# Reading the interface of a TonB-domain minibinder

The target is a TonB C-terminal domain-containing protein from Nannocystis: MLARVLPTLALSLFACAAKLPSGISQLPLTVSVPQVTCPAVTNGAVHGTVVLDVQVGLGGRVELVHIDHDIGGGCGEIAAAALREAAFLPALDTDGHPVAHLFRYEYEFAAAK

The starting binder has 86 residues: QRNLLPDGGSVEIVPLMEGDEIYALIKAENISKKILDQIISQLKEYASKGNLKEIMKKNPSDPSPKDFESKEIKEDNDKYELVIKL

A model of the two together, with the target as the first chain:
Amino acid sequence: MLARVLPTLALSLFACAAKLPSGISQLPLTVSVPQVTCPAVTNGAVHGTVVLDVQVGLGGRVELVHIDHDIGGGCGEIAAAALREAAFLPALDTDGHPVAHLFRYEYEFAAAK
Amino acid sequence: QRNLLPDGGSVEIVPLMEGDEIYALIKAENISKKILDQIISQLKEYASKGNLKEIMKKNPSDPSPKDFESKEIKEDNDKYELVIKL
């Protein structure tokens, strides 16, 4: 029935507005992340995304990568390697200055050609 | 990659290369012109430091900047799509 959909949509939009960590006015923004394949995803042996903790430094480069959730098949290490080559706009503090920041990243693999 | 902003808006930045020149395709939704301009300024400053060219040379899979139309679509649900030179 239509009533179930209406309350969920309205509440989710307002209640789930992005919350920033204390002292941060802008999270790192993705500029370039290599789009790579994982053979195990391509052949259907595993599925989903890899969740990583990524620290972006003042120069917009990745300083640290930790795999928080792997999907198997070696995909976590492939995602981590891609993120080590990535570029981000650094996080900004509440004064608008760049700040090194650790944040959670979900990596999605490219489709095979 | 789509970036979510604190006010519920979003922005996607796609750096592109043609020869030795770097451009960015920017797709944004539900953000103010002021915030978009701030992101553009931040991106241009980042590119001026020189490291973006090296990153793009390692990952050259993106389409040519000439394949994208350069326009703003403000009346279409507060959407922006533009290509800028960095």

The site combines hydrophobic target strand residues L29, V31, A87 and L89 with polar Q26 and charged R61 and E85. All structures and binding outcomes here are computed predictions, not measurements. Each variant makes substitutions in the parent sequence, meaning the best binder so far, and only improvements are carried forward.

## The hydrophobic strands

Should I worry about what I13V+Q42I does to binding?

Prediction: Yes, binding is expected to worsen sharply. In the parent, I13 touches target V31, while Q42 hydrogen-bonds to target Q26 and the P90 backbone. Isoleucine's side chain cannot make those bonds, but the variant has no reliable pose to confirm that explanation.

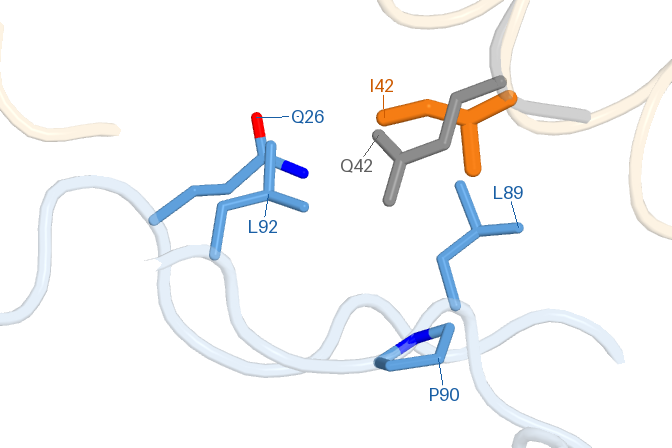
Q42I overlaid on the parent's pose, with the old side chain gray, the new orange, and target Q26, L89, P90 and L92 blue. Only one of the repeated predictions is pictured each time, with dashes for its possible hydrogen bonds; the text follows the consensus of the predictions, so the two can differ.

True or false: N3L+S48Y+I55L binds less tightly than the parent sequence.

Prediction: True, by a wide margin. Binder N3 normally bonds to the target T30 backbone, I55 rests against target R61 and A87, and S48 has no steady partner. The variant cannot be placed confidently, so the cause stays open.

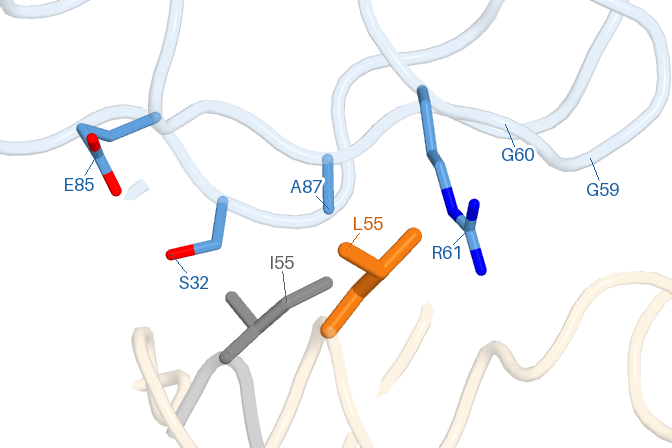
I55L near target R61, E85 and A87.

Assume I13G+K58R is introduced. Does binding drop?

Prediction: Yes, steeply, and the pose is uncertain. Glycine removes the side chain that meets target V31 and may loosen the binder's strand. Arginine keeps the charge that pairs binder K58 with target E85, though perhaps not the geometry.

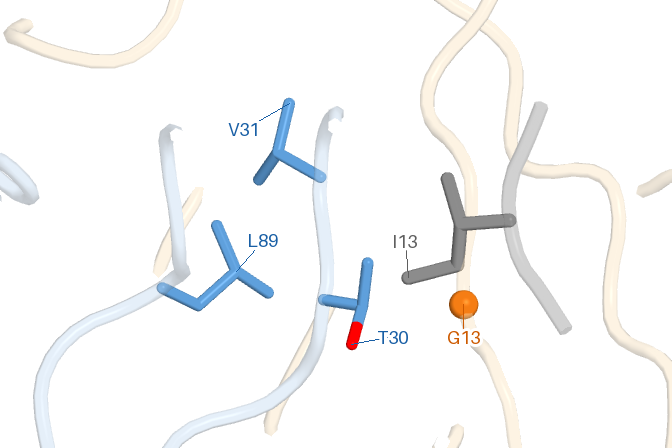
I13G near target T30, V31 and L89.

L5F+L52V: keep or toss?

Prediction: Toss; modelled binding is far worse, with no dependable pose. Binder L5 only grazes target L29, as L52 does target V31 and A87, so the contacts do not explain the loss.

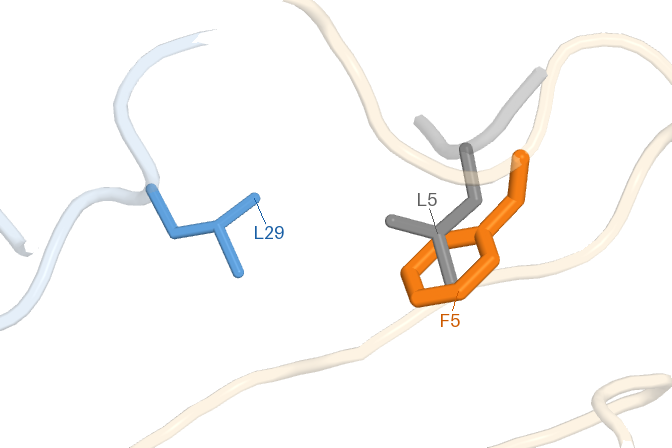
L5F overlaid on the parent's pose beside target L29.

How does L5W+V11M look for binding?

Prediction: Unremarkable, with little change. Tryptophan lies more fully against target L29, while methionine gives up valine's faint contact there. Binder Q1 gains a bond to the target E106 backbone and Q42 loses its bond to target P90, so the effects may cancel.

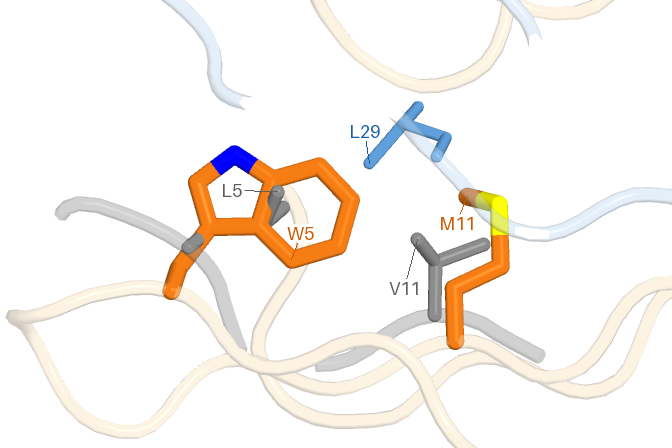
L5W+V11M beside target L29.

## The charged rim and neighboring strands

Should I worry about what I35Q+N51Y+N59H does to binding?

Prediction: No, binding should improve, and this becomes the parent sequence. Unlike N51, binder Y51 engages target R61 and A87 and hydrogen-bonds to the A86 backbone. Binder H59 firms up a faint contact with target P34 and bonds to target E85. Position 35 has no steady contact either way, so the longer reach of the two rings is the likelier explanation.

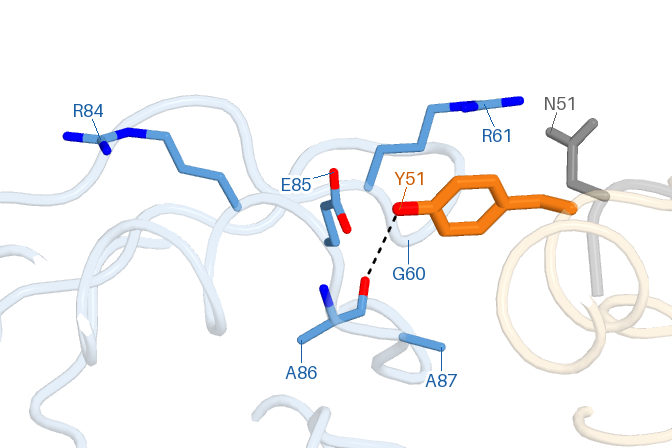
N51Y near target R61, A86 and A87.

True or false: D7K+Y51N binds less tightly than the parent sequence.

Prediction: True, much less tightly. Asparagine only brushes target R61, giving up tyrosine's packing and backbone bond. That suggests Y51 matters, although K7, newly grazing target A17, may contribute to the loss.

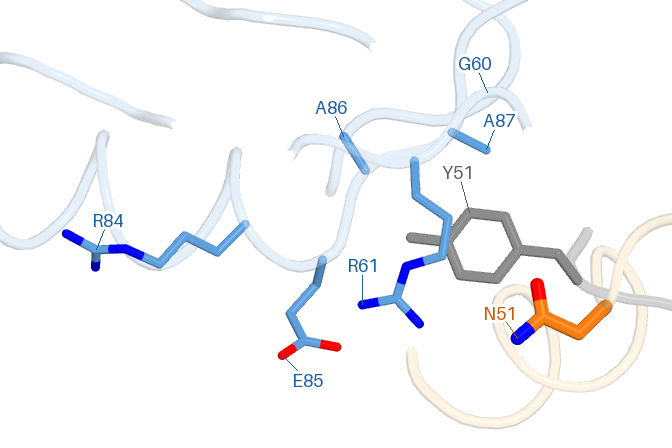
Y51N near target R61, A86 and A87.

Assume N3L+I39S is introduced. Does binding drop?

Prediction: Yes, heavily, and no trustworthy pose emerges. Both original residues touch target L29. Serine offers it less hydrophobic surface, and leucine has no polar side chain for target T30, so either could be responsible.

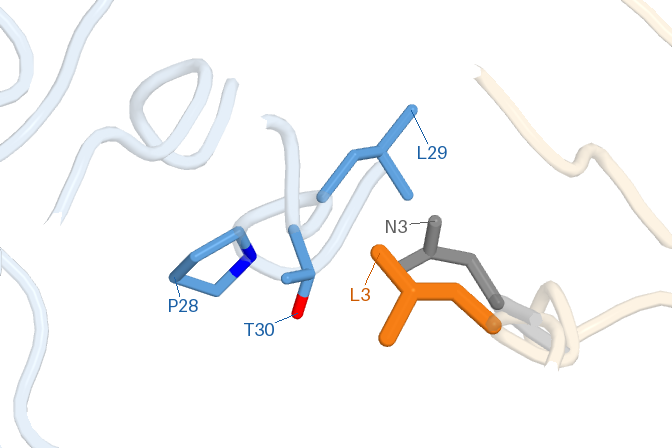
N3L overlaid on the parent's pose near target P28, L29 and T30.

D7L+V11Y+L52W: keep or toss?

Prediction: Toss; expected binding is far weaker. In the parent, D7 has no steady partner, V11 skims target L29, and L52 sits against target V31. Large rings may crowd these strands, but the variant's placement is too uncertain to tell.

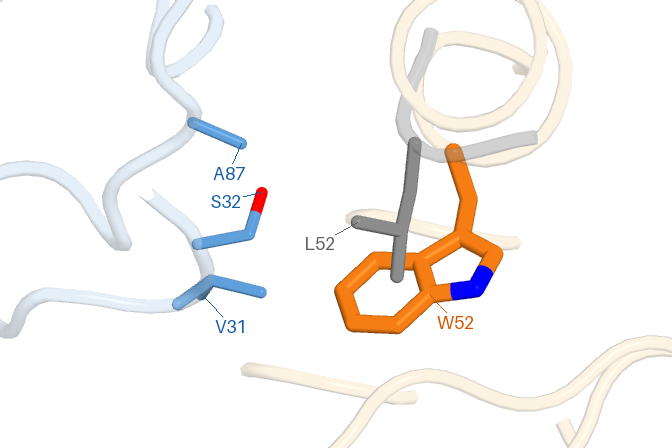
L52W near target V31, S32 and A87.

How does P6S+L52I look for binding?

Prediction: Very poor, and the binder adopts a different pose. Serine loses proline's contact with target L20, and position 52 leaves target V31 for a glancing touch on target L89. Isoleucine branches nearer the backbone than leucine and may fit differently, though its effect is not isolated.

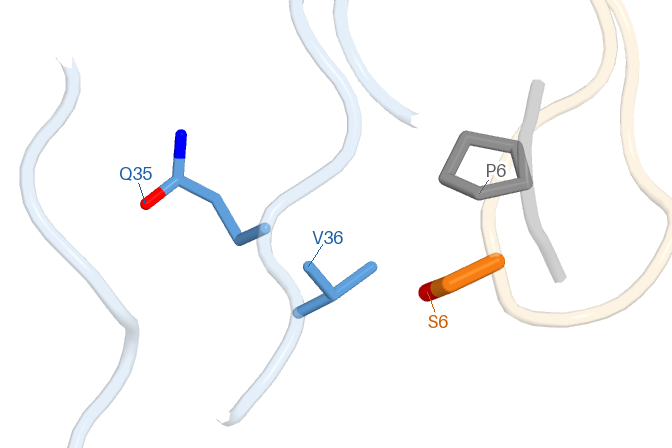
P6S near target Q35 and V36, with the parent overlaid on the variant's pose.

Should I worry about what Y46F does to binding?

Prediction: No, it should strengthen binding, and F46 joins the parent sequence. Removing the hydroxyl costs a bond to the target G60 backbone. The ring also leaves target F88, but keeps G60, A87 and L89 and now reaches V31. This hydrophobic patch appears to suit a wholly nonpolar ring.

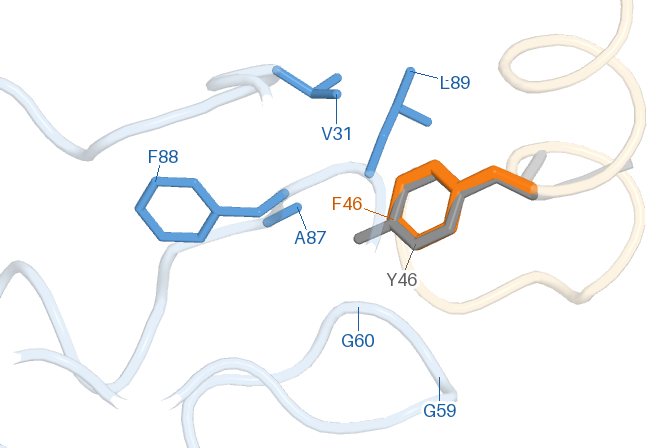
Y46F among target V31, G60, A87 and L89.

True or false: D62N binds less tightly than the parent sequence.

Prediction: False; computed binding is roughly equal, so D62 stays. Neutral asparagine loses the salt bridge to target K113, suggesting that this charge pair adds little.

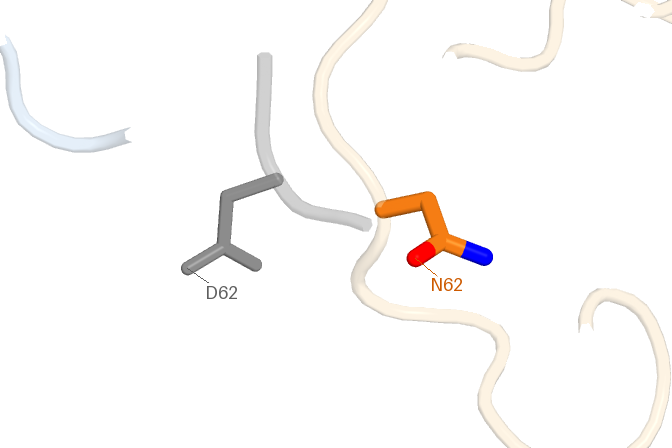
D62N, with the parent overlaid on the variant's pose and no target residue close enough to draw.

Assume Y51D is introduced. Does binding drop?

Prediction: Yes, it is expected to fall. Aspartate might seem a match for positive target R61, yet it makes no steady contact. Tyrosine's packing and its bond to target A86 disappear, as does binder E54's salt bridge to target R61. Reach and surface seem more useful here than charge.

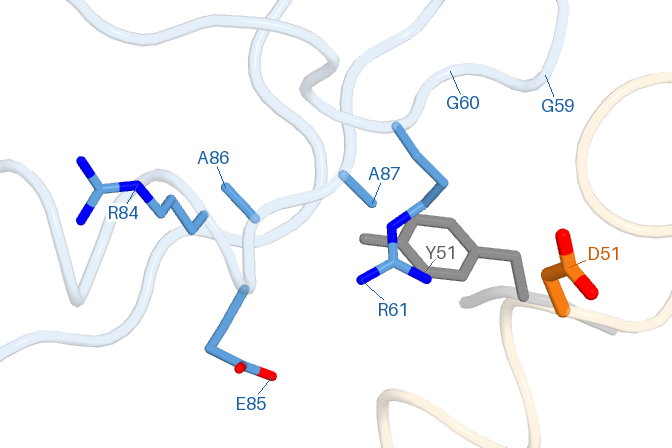
Y51D near target R61, A86 and A87.

## The strand edge and adjoining loop

N3S+P6L: keep or toss?

Prediction: Keep; modelled binding improves, and both enter the parent sequence. Serine preserves asparagine's hydrogen bonds to target T30. Leucine trades proline's contact with target L20 for target I24, S25 and L27. Binder V11 also settles against target L29, and Q42 regains its bond to target P90. Neither substitution can be credited alone.

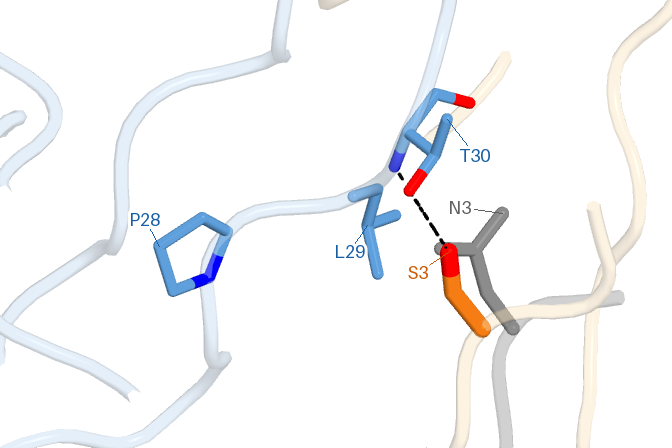
N3S beside target P28, L29 and T30.

## The surface under the binder's helices

How does F46I+I55Y+H59N look for binding?

Prediction: Poor; binding should deteriorate greatly. Position 46 leaves target V31, A87 and L89 for G59, binder N59 loses histidine's bond to target E85, and Y51 loses its bond to target A86. New contacts between Y55 and target S32 apparently cannot compensate.

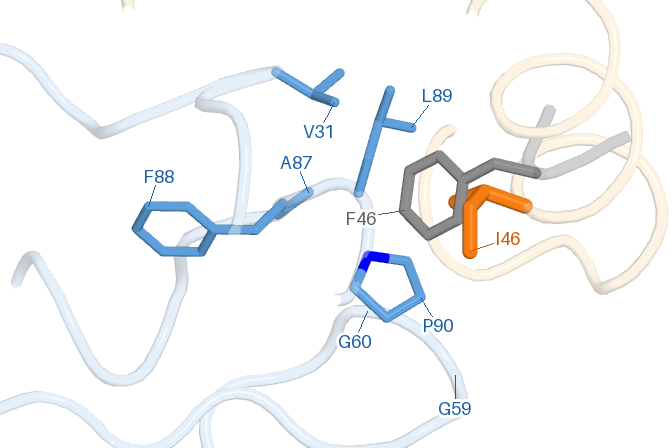
F46I near target V31, G59, A87 and L89.

Should I worry about what F46M+Y51Q+I55S does to binding?

Prediction: Yes, binding is expected to weaken. Methionine retains only target L89. Glutamine and serine bond to the target backbone at G59 and E85 respectively, but these bonds seem a poor exchange for aromatic packing.

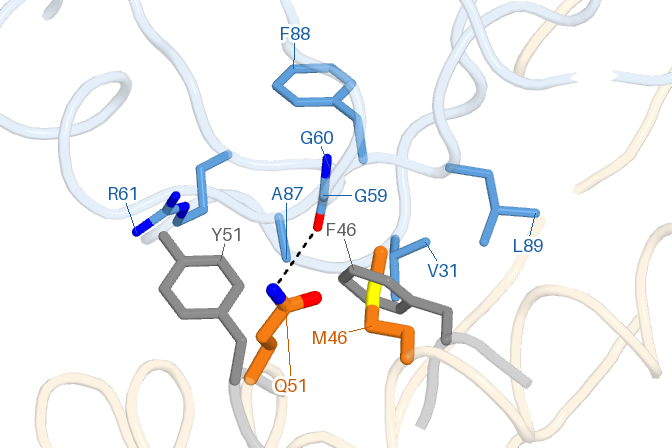
F46M+Y51Q near target G59, R61, A87 and L89.

True or false: Y51K+I55Q binds less tightly than the parent sequence.

Prediction: True, computed binding is weaker. Lysine replaces tyrosine's contacts with a positive charge near target R61, which probably repels it. Binder Q55 swaps packing against target E85 for bonds to that residue's backbone and to target S32.

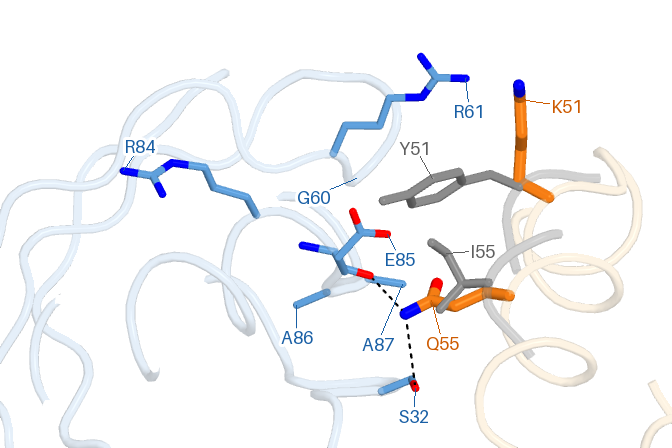
Y51K+I55Q near target S32, R61 and E85.

Assume V11Y+Q42H is introduced. Does binding drop?

Prediction: Yes, sharply. Position 11 still touches target L29, and histidine still meets target L89 and L92, but glutamine's bonds to target Q26 and P90 vanish. Their loss is a plausible cause, though tyrosine's bulk may also matter.

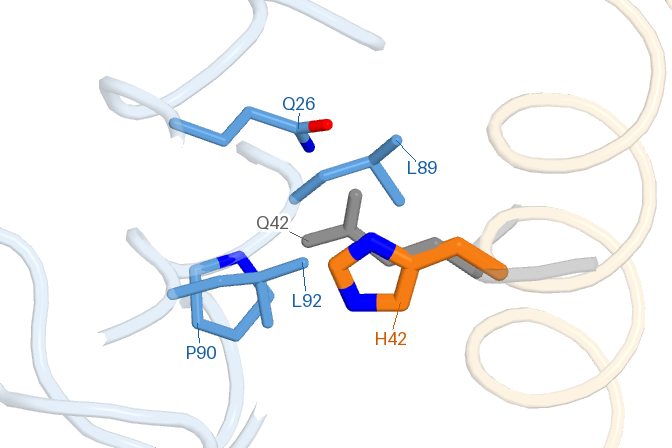
Q42H among target Q26, L89, P90 and L92.

L52Y: keep or toss?

Prediction: Toss; binding should worsen. Tyrosine still touches target V31, but binder L43 loses that contact, while K58's packing and H59's hydrogen bond at target E85 both go. The larger ring may displace its neighbors.

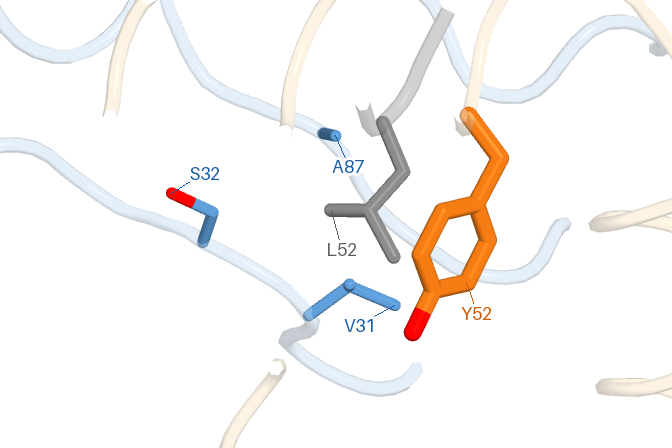
L52Y near target V31, S32 and A87.

## The whole interface

The best design carries N3S+P6L+I35Q+Y46F+N51Y+N59H. Its interface is modelled with confidence, and it is predicted to bind far better than the start.

Its sequence is: QRSLLLDGGSVEIVPLMEGDEIYALIKAENISKKQLDQIISQLKEFASKGYLKEIMKKHPSDPSPKDFESKEIKEDNDKYELVIKL

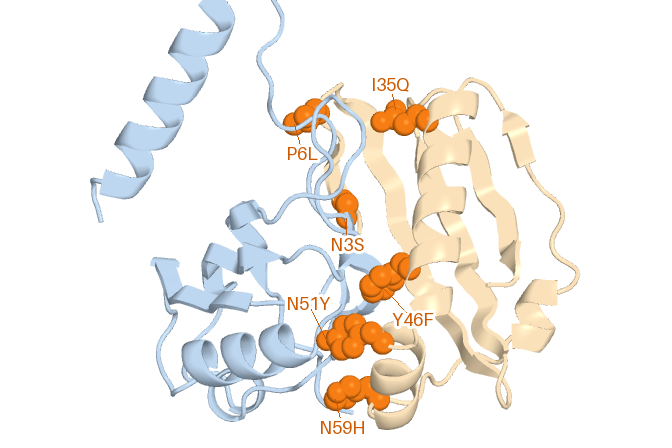
The final complex, with the target pale blue, the binder pale orange, and side chains that differ from the start as orange spheres.

The predictions favor nonpolar cover for the target's strands. Binder L5, V11 and I39 meet target L29, binder I13, P15, L43 and L52 surround target V31, and phenylalanine at 46 spans target V31, A87 and L89.

Around this center, they favor well-placed polar groups: a small hydrogen-bonding residue at 3 for target T30, glutamine at 42 for target Q26 and P90, and tyrosine at 51 for target R61, A86 and A87. Binder K58 and H59 engage target E85, while L6 covers the loop around target I24. Single substitutions support the choices at 46, 51 and 52; the others rest on contacts and combined changes.

The predictions argue against charge at 51, a bulky ring at 52, and, less directly, nonpolar residues at 3 or 42. They also disfavor giving up the rings at 46 and 51 in exchange for new hydrogen bonds.